A minibinder on the helical face of archaeal ribonuclease P protein component 4

The target is ribonuclease P protein component 4 from Archaea, and the sequence used here may be one domain of it: MKHAKWQQIALERIYRLFELAQQELEKHPQRSKRYVNIALEISKKARARIPDELKTSYCKSCHAYLADGKNADVKKIGRITFVKCRGCGFERKTGRKRGGSEKNGHN
The binder is a 75-residue minibinder, and the first baseline was this starting design: DIEDLIELEKKIEKIAKEIVKEGKDKKQAKKFMKTIKKITKKFKKAADKGDLKKMFVTIFNMLDKVIIFDDEVLN

Structure prediction before any mutation:
Amino acid sequence: MKHAKWQQIALERIYRLFELAQQELEKHPQRSKRYVNIALEISKKARARIPDELKTSYCKSCHAYLADGKNADVKKIGRITFVKCRGCGFERKTGRKRGGSEKNGHN
Amino acid sequence: DIEDLIELEKKIEKIAKEIVKEGKDKKQAKKFMKTIKKITKKFKKAADKGDLKKMFVTIFNMLDKVIIFDDEVLN
């Protein structure tokens, strides 16, 4: 992969921006959202995927960093995570596949 | 590609200017903008040469400075 080093650099910044977004959420929600927006632009323009573990940490609609009990409602039913953004009402589900794919023997 | 990195640099530069407006320390803001100008010149030179690797490095250097300044503006 001739762009693996660039993806690693971009991914490191995406993780850092999400960490900063979490830290700033309560006192400076506008700064928190700014960090998420930057991370999403890096992902889009530098073609670095948002890690699966971070995909439930932001709202795809308004780009707010999501913290359960603060500005989001997170429910886990089995292996499926339901996330609702309180700020804009966007809802989604995400979770681990359970034998619906042929990739591995996870179940 | 080159156009995507140019757009990313422009968005980061726009954010830098927005943070400057939030700050109250004019000396700090002036020093920060001098740094951003220097990095922007390096980015434009890399873009003229089509040097994607240097464009990437320069963008992330700019981002690091923006994050530091944003933290200093609000403590």

Ribonuclease P is the enzyme that trims the leader from precursor tRNAs. The site on this protein subunit is mostly helical. Target residues W6, I9, A10, R13, L17 and L20 supply much of its nonpolar surface, joined by I38, I42 and A46. Around them lies a strongly basic rim: R13 again, R31, R34, K45 and the loop residue R47. Target E41 is an acidic exception among these charges, and Y35 adds an aromatic ring with a polar group.

The starting design met this surface with its first and third helices. On helix 1, binder D4, E7, L8 and K11 sat near target K45 and E41, while I15, I19 and E22 lay further along, near R34 and I38. On helix 3, binder K53 and F56 covered W6, F60 reached I9, A10, R13 and I42, and L63 and I67 continued toward L17 and L20. Near the end of that helix, D64 paired with R13, and D70 paired with R31 and R34. All structures and outcomes described here were computed: each verdict on binding comes from scoring a predicted interface, not from an experiment. Each variant below was compared with the baseline of its moment, which changed only when a variant improved on it.

The first variant carried a single swap, D4N, at the start of helix 1. The predicted effect was neutral, and the baseline stayed as it was. D4 had rested against target K45 and formed a salt bridge with R47; N4 kept the K45 contact but, having no charge, lost the salt bridge. That pairing with R47 probably contributed little here.

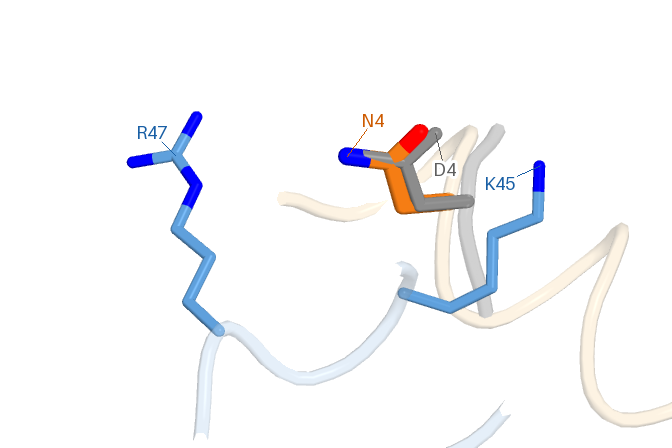
Close-up of D4N, with the old side chain in gray, the new one in orange and target residues K45 and R47 in blue. Here and below, any dashes link polar atoms that lie close in one sampled model; the text goes by what most predictions agree on, which may be fewer bonds.

The next variant combined two helix 3 swaps, F60Y and I67L. The predicted effect was negative, so the baseline was unchanged. F60 had touched target I9, A10, R13 and I42, whereas Y60 kept only I9 and A10. L67 held on to L17 and L20 and added R16 and Y35. Elsewhere, binder I19 lost R34 and L74 lost H28. The tyrosine's added polar group may have suited this nonpolar pocket poorly, but the two swaps were made together and neither can be blamed alone.

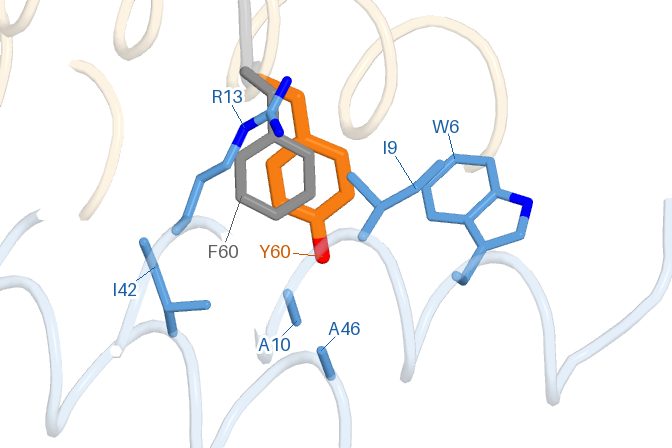
Close-up of F60Y, with target residues W6, I9, A10, R13, I42 and A46.

F60Y then returned with a different partner, L63N, also on helix 3. Again the predicted effect was negative and the baseline held. This time Y60 kept I9 and R13 but lost A10 and I42. L63 had covered target R13, L17 and I38; N63 exchanged all of that for a hydrogen bond to R13. Losing nonpolar cover over L17 and I38 is a plausible cost, though the pairing leaves the share of each swap open.

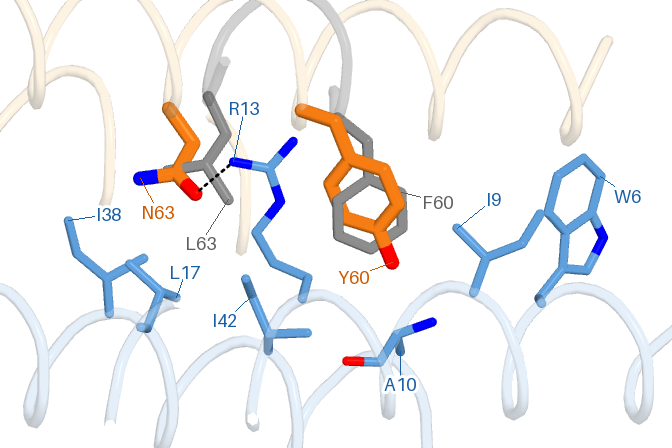
Close-up of F60Y and L63N, with target residues W6, I9, A10, R13, L17, I38 and I42.

Two more helix 3 swaps followed as a pair, F56I and I67L. Their predicted effect was close to nil, and the baseline did not move. F56 had touched W6 and A46, and I56 kept only W6. L67 stayed on L17 and exchanged L20 for Y35. Both replacements were still nonpolar, which may be why the interface tolerated them together.

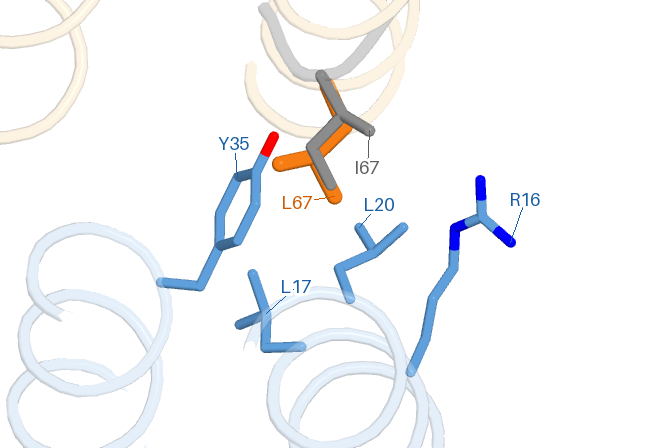
Close-up of I67L, with target residues R16, L17, L20 and Y35.

The following variant put D4N together with E7Y, one helical turn further along helix 1. The predicted effect was negative, and the baseline was retained. N4 again kept K45 without the salt bridge to R47, while E7, which had rested on K45, became a tyrosine with no lasting contact to the target. Other contacts shifted too: E18 and E22 gained salt bridges with R34 and R31, F60 gained W6, and I19 and D70 lost contacts with R34 and R31. D4N alone had been neutral, so the loss of the acid at position 7 beside a lysine is the likelier cause, though an interaction between the two swaps cannot be excluded.

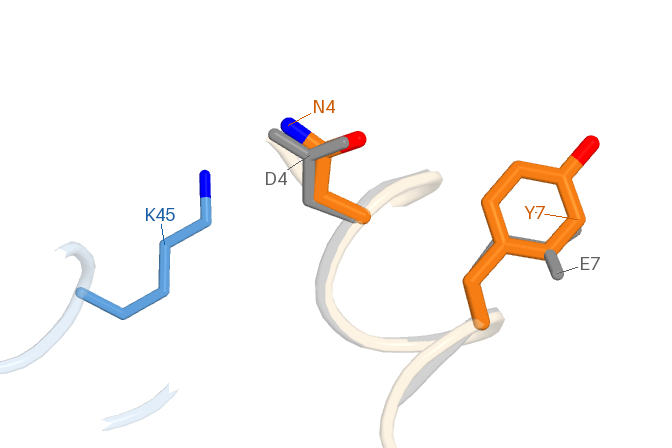
Close-up of D4N and E7Y, with the old binder laid onto the new pose and target residue K45 shown.

I67Q came next, a single swap on helix 3. Here the predicted effect was strongly negative, and the baseline remained the starting design. I67 had sat against target L17 and L20, two purely nonpolar side chains. With glutamine there, the model gave no reliable placement of the binder, so no new contacts can be read. A polar group facing two leucines is a reasonable explanation.

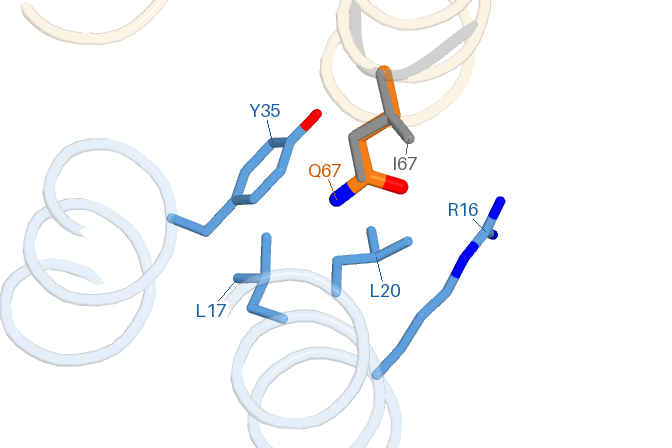
Close-up of I67Q, with the variant laid onto the earlier design's pose and target residues R16, L17, L20 and Y35.

The next variant joined D4N to K53E, at the start of helix 3. The predicted effect was positive, and this variant became the baseline, carrying both swaps forward. N4 kept its contact with K45. At position 53, lysine and glutamate both lay against target W6, so that contact alone does not separate them; F56 also gained I9. An acid may simply suit this basic target better than a lysine. D4N had been neutral by itself, which points toward K53E without proving it.

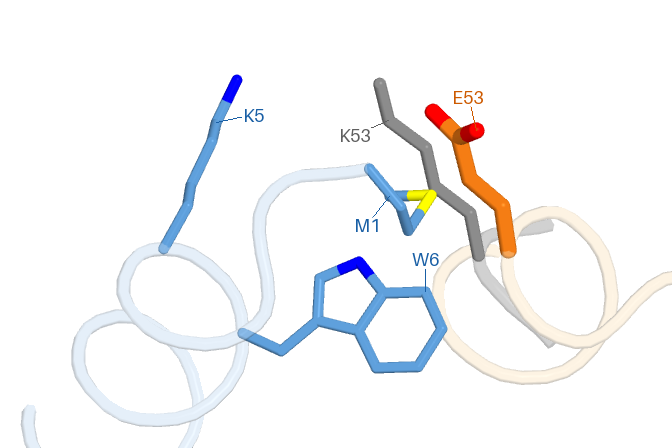
Close-up of K53E, with target residues M1, K5 and W6.

K11E then reversed the charge in the middle of helix 1. The predicted effect was strongly negative, leaving the D4N and K53E baseline in place. K11 had rested on target E41 and formed a salt bridge with it; E11 made no steady contact, and binder D70 lost its salt bridge with R34. Like charges at position 11 and E41 would be expected to repel.

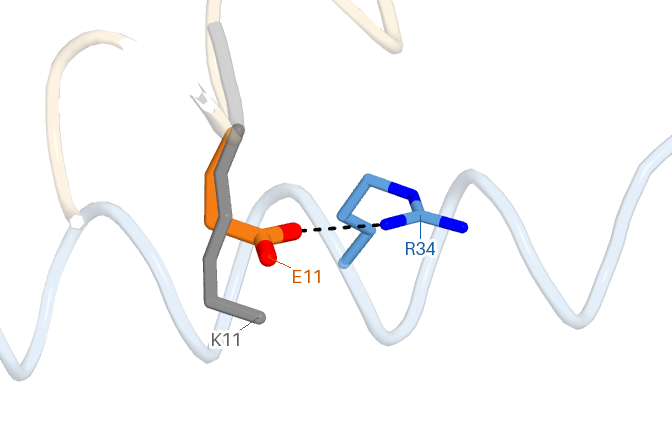
Close-up of K11E, with the old binder laid onto the new pose and target residue R34 shown.

The F56N variant took the aromatic ring off position 56 of helix 3. It had a strongly negative predicted effect and was not carried forward. In the current baseline, F56 touched W6, I9 and A46; N56 kept only W6, although neighboring F60 picked up a contact with W6. A small polar side chain probably could not replace the ring's nonpolar cover.

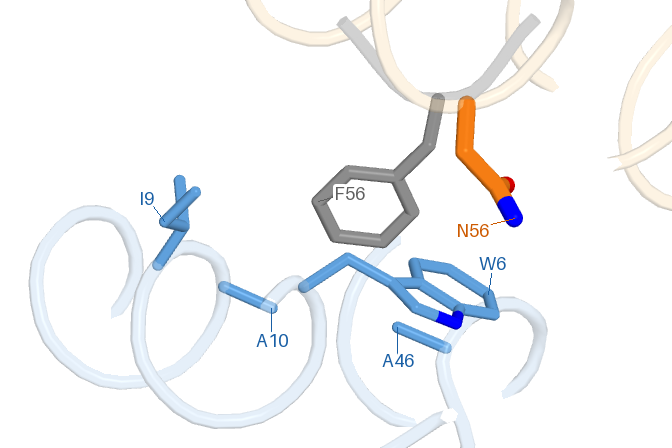
Close-up of F56N, with target residues W6, I9, A10 and A46.

E53A tested position 53 by itself, starting from the glutamate now in the baseline. The predicted effect was strongly negative, and E53 stayed. Alanine still touched W6, but F56 lost its contact with I9. Since the contact with W6 survived, the missing negative charge is a likely part of the cause.

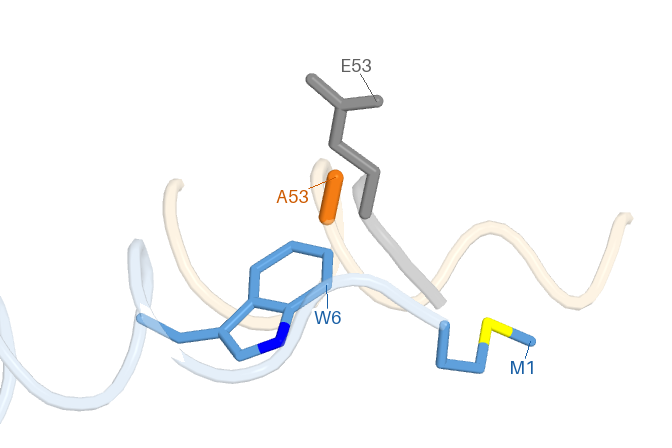
Close-up of E53A, with target residues M1 and W6.

Another paired variant followed on helix 3, L63S with D71E. Its predicted effect was strongly negative, and the baseline was kept. L63 now rested on target R13 alone, and S63 lost even that. D71 had made only a marginal approach to R31, and E71 made no steady contact; F56 also lost I9. The loss of a sizeable nonpolar side chain at position 63 looks the more costly change, but the pair does not isolate it.

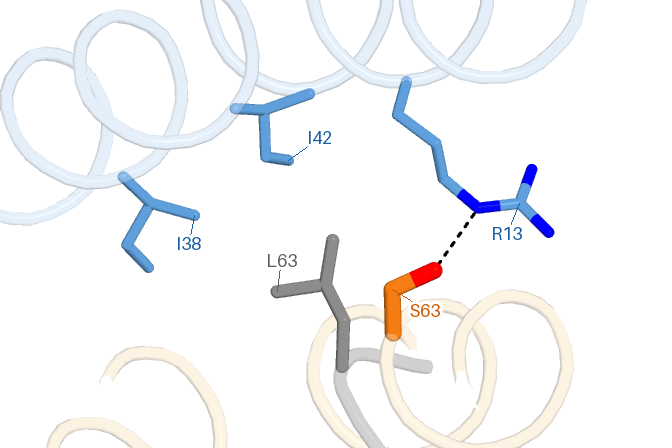
Close-up of L63S, with target residues R13, I38 and I42.

Position 11 was then revisited with K11F. The predicted effect was positive, and F11 joined D4N and K53E in the new baseline. The lysine's salt bridge with E41 disappeared, but phenylalanine still lay against E41 and added I38. Nonpolar contact with I38 may have outweighed the lost charge pairing.

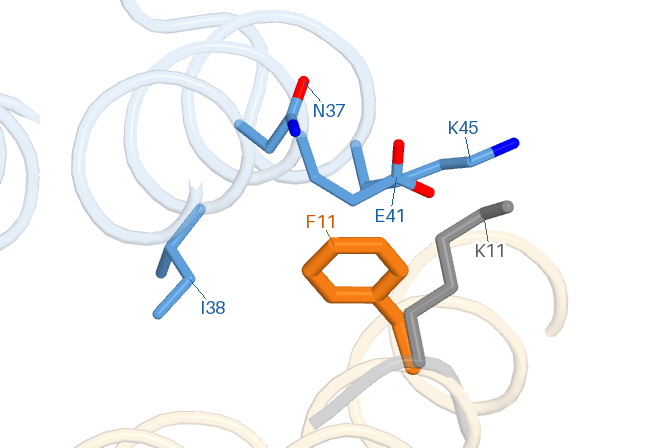
Close-up of K11F, with target residues N37, I38, E41 and K45.

The next variant, N4K, gave position 4 a positive charge. No meaningful change was predicted, and N4 remained in the baseline. Both side chains touched K45. A lysine facing another lysine might have been expected to cost something, yet no penalty appeared, and the contacts do not show why.

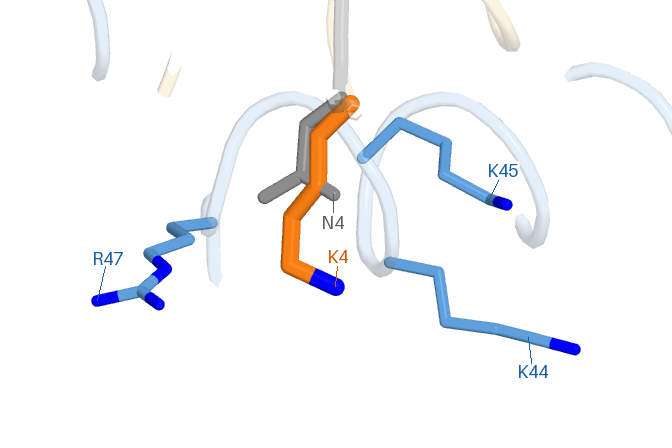
Close-up of N4K, with target residues K44, K45 and R47.

L8Q placed a polar side chain on the inner face of helix 1. The predicted effect was strongly negative, so L8 stayed. It had covered target E41, I42 and K45, and with glutamine the model no longer gave a trustworthy placement. Losing nonpolar contact with I42 is the simplest explanation.

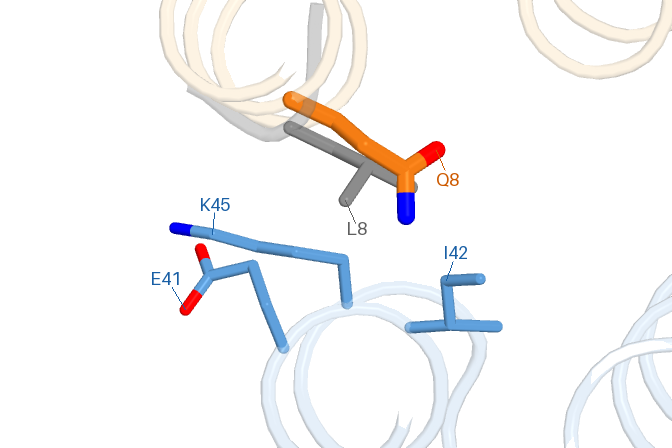
Close-up of L8Q, with target residues E41, I42 and K45.

L5F was the next swap, near the start of helix 1. The predicted effect was positive, and the baseline now carried D4N, L5F, K11F and K53E. L5 had made no steady contact with the target, while F5 settled against W6. The larger aromatic side chain probably added useful contact with the tryptophan.

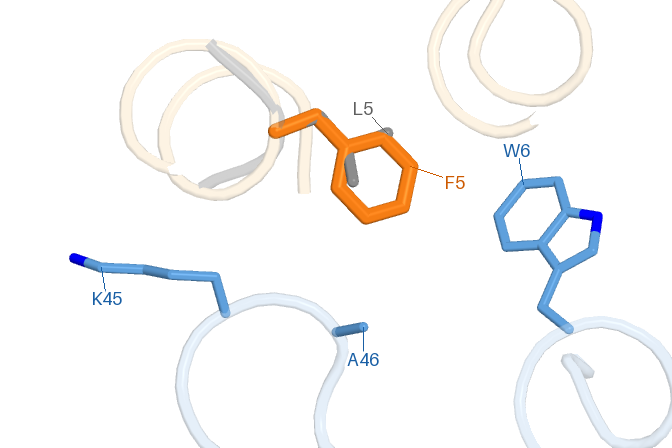
Close-up of L5F, with target residues W6, K45 and A46.

I15Q, midway along helix 1, was tried on that baseline. The predicted effect was neutral, and I15 was kept. Glutamine touched the same two target residues as isoleucine, R34 and I38, and binder D71 came close to E24, a residue of like charge. One neighbor here is charged and the other nonpolar, which may explain why either side chain was accepted.

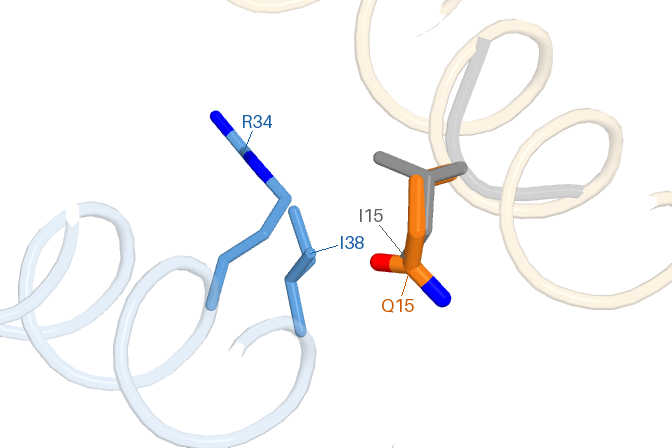
Close-up of I15Q, with target residues R34 and I38.

That was the last variant, so the best design overall was the starting design with D4N, L5F, K11F and K53E: DIENFIELEKFIEKIAKEIVKEGKDKKQAKKFMKTIKKITKKFKKAADKGDLEKMFVTIFNMLDKVIIFDDEVLN

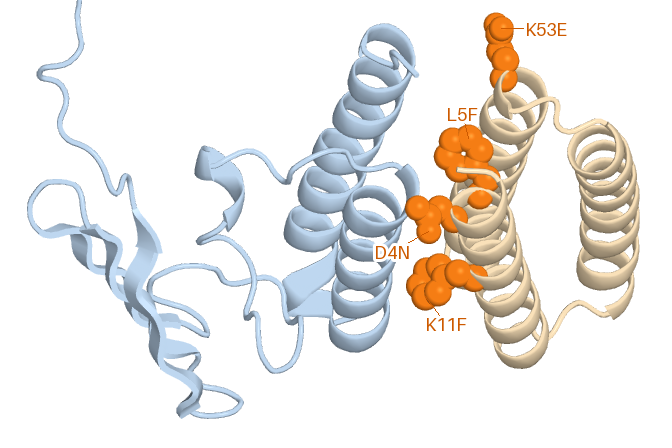
The whole final complex, with the target in pale blue, the binder in pale orange and the side chains that differ from the start as orange spheres.

Against the starting design, the predicted effect of the four swaps together was strongly positive, and the interface was modelled with confidence. F5, E53 and F56 gathered around target W6, F11 touched N37, I38 and E41, and E7 formed a salt bridge with K45. D1, D64, E22 and D70 paired with the basic residues R47, R13, R34 and R31, with D70 also reaching R34 and Y35.

For this target, the predictions favor a nonpolar core inside an acidic rim. The core rests on binder positions 8, 56 and 67, where glutamine or asparagine was strongly unfavorable. Position 67 should stay aliphatic, and position 56 large and nonpolar; isoleucine at 56 and leucine at 67 were tolerated as a pair. Phenylalanine looks preferable to tyrosine at 60, and leucine to small polar residues at 63, but those swaps were only seen in combination. Near W6, the predictions favor phenylalanine at position 5 and glutamate at 53, where alanine was clearly worse. At position 11, facing E41 and I38, phenylalanine did better than lysine, and glutamate should be avoided. Keeping an acid at position 7, near K45, seems wise, though that evidence also comes from a pair. Positions 4 and 15 are more forgiving: aspartate, asparagine and lysine were about equal at the first, as were isoleucine and glutamine at the second, which leaves both free to serve other needs of the design.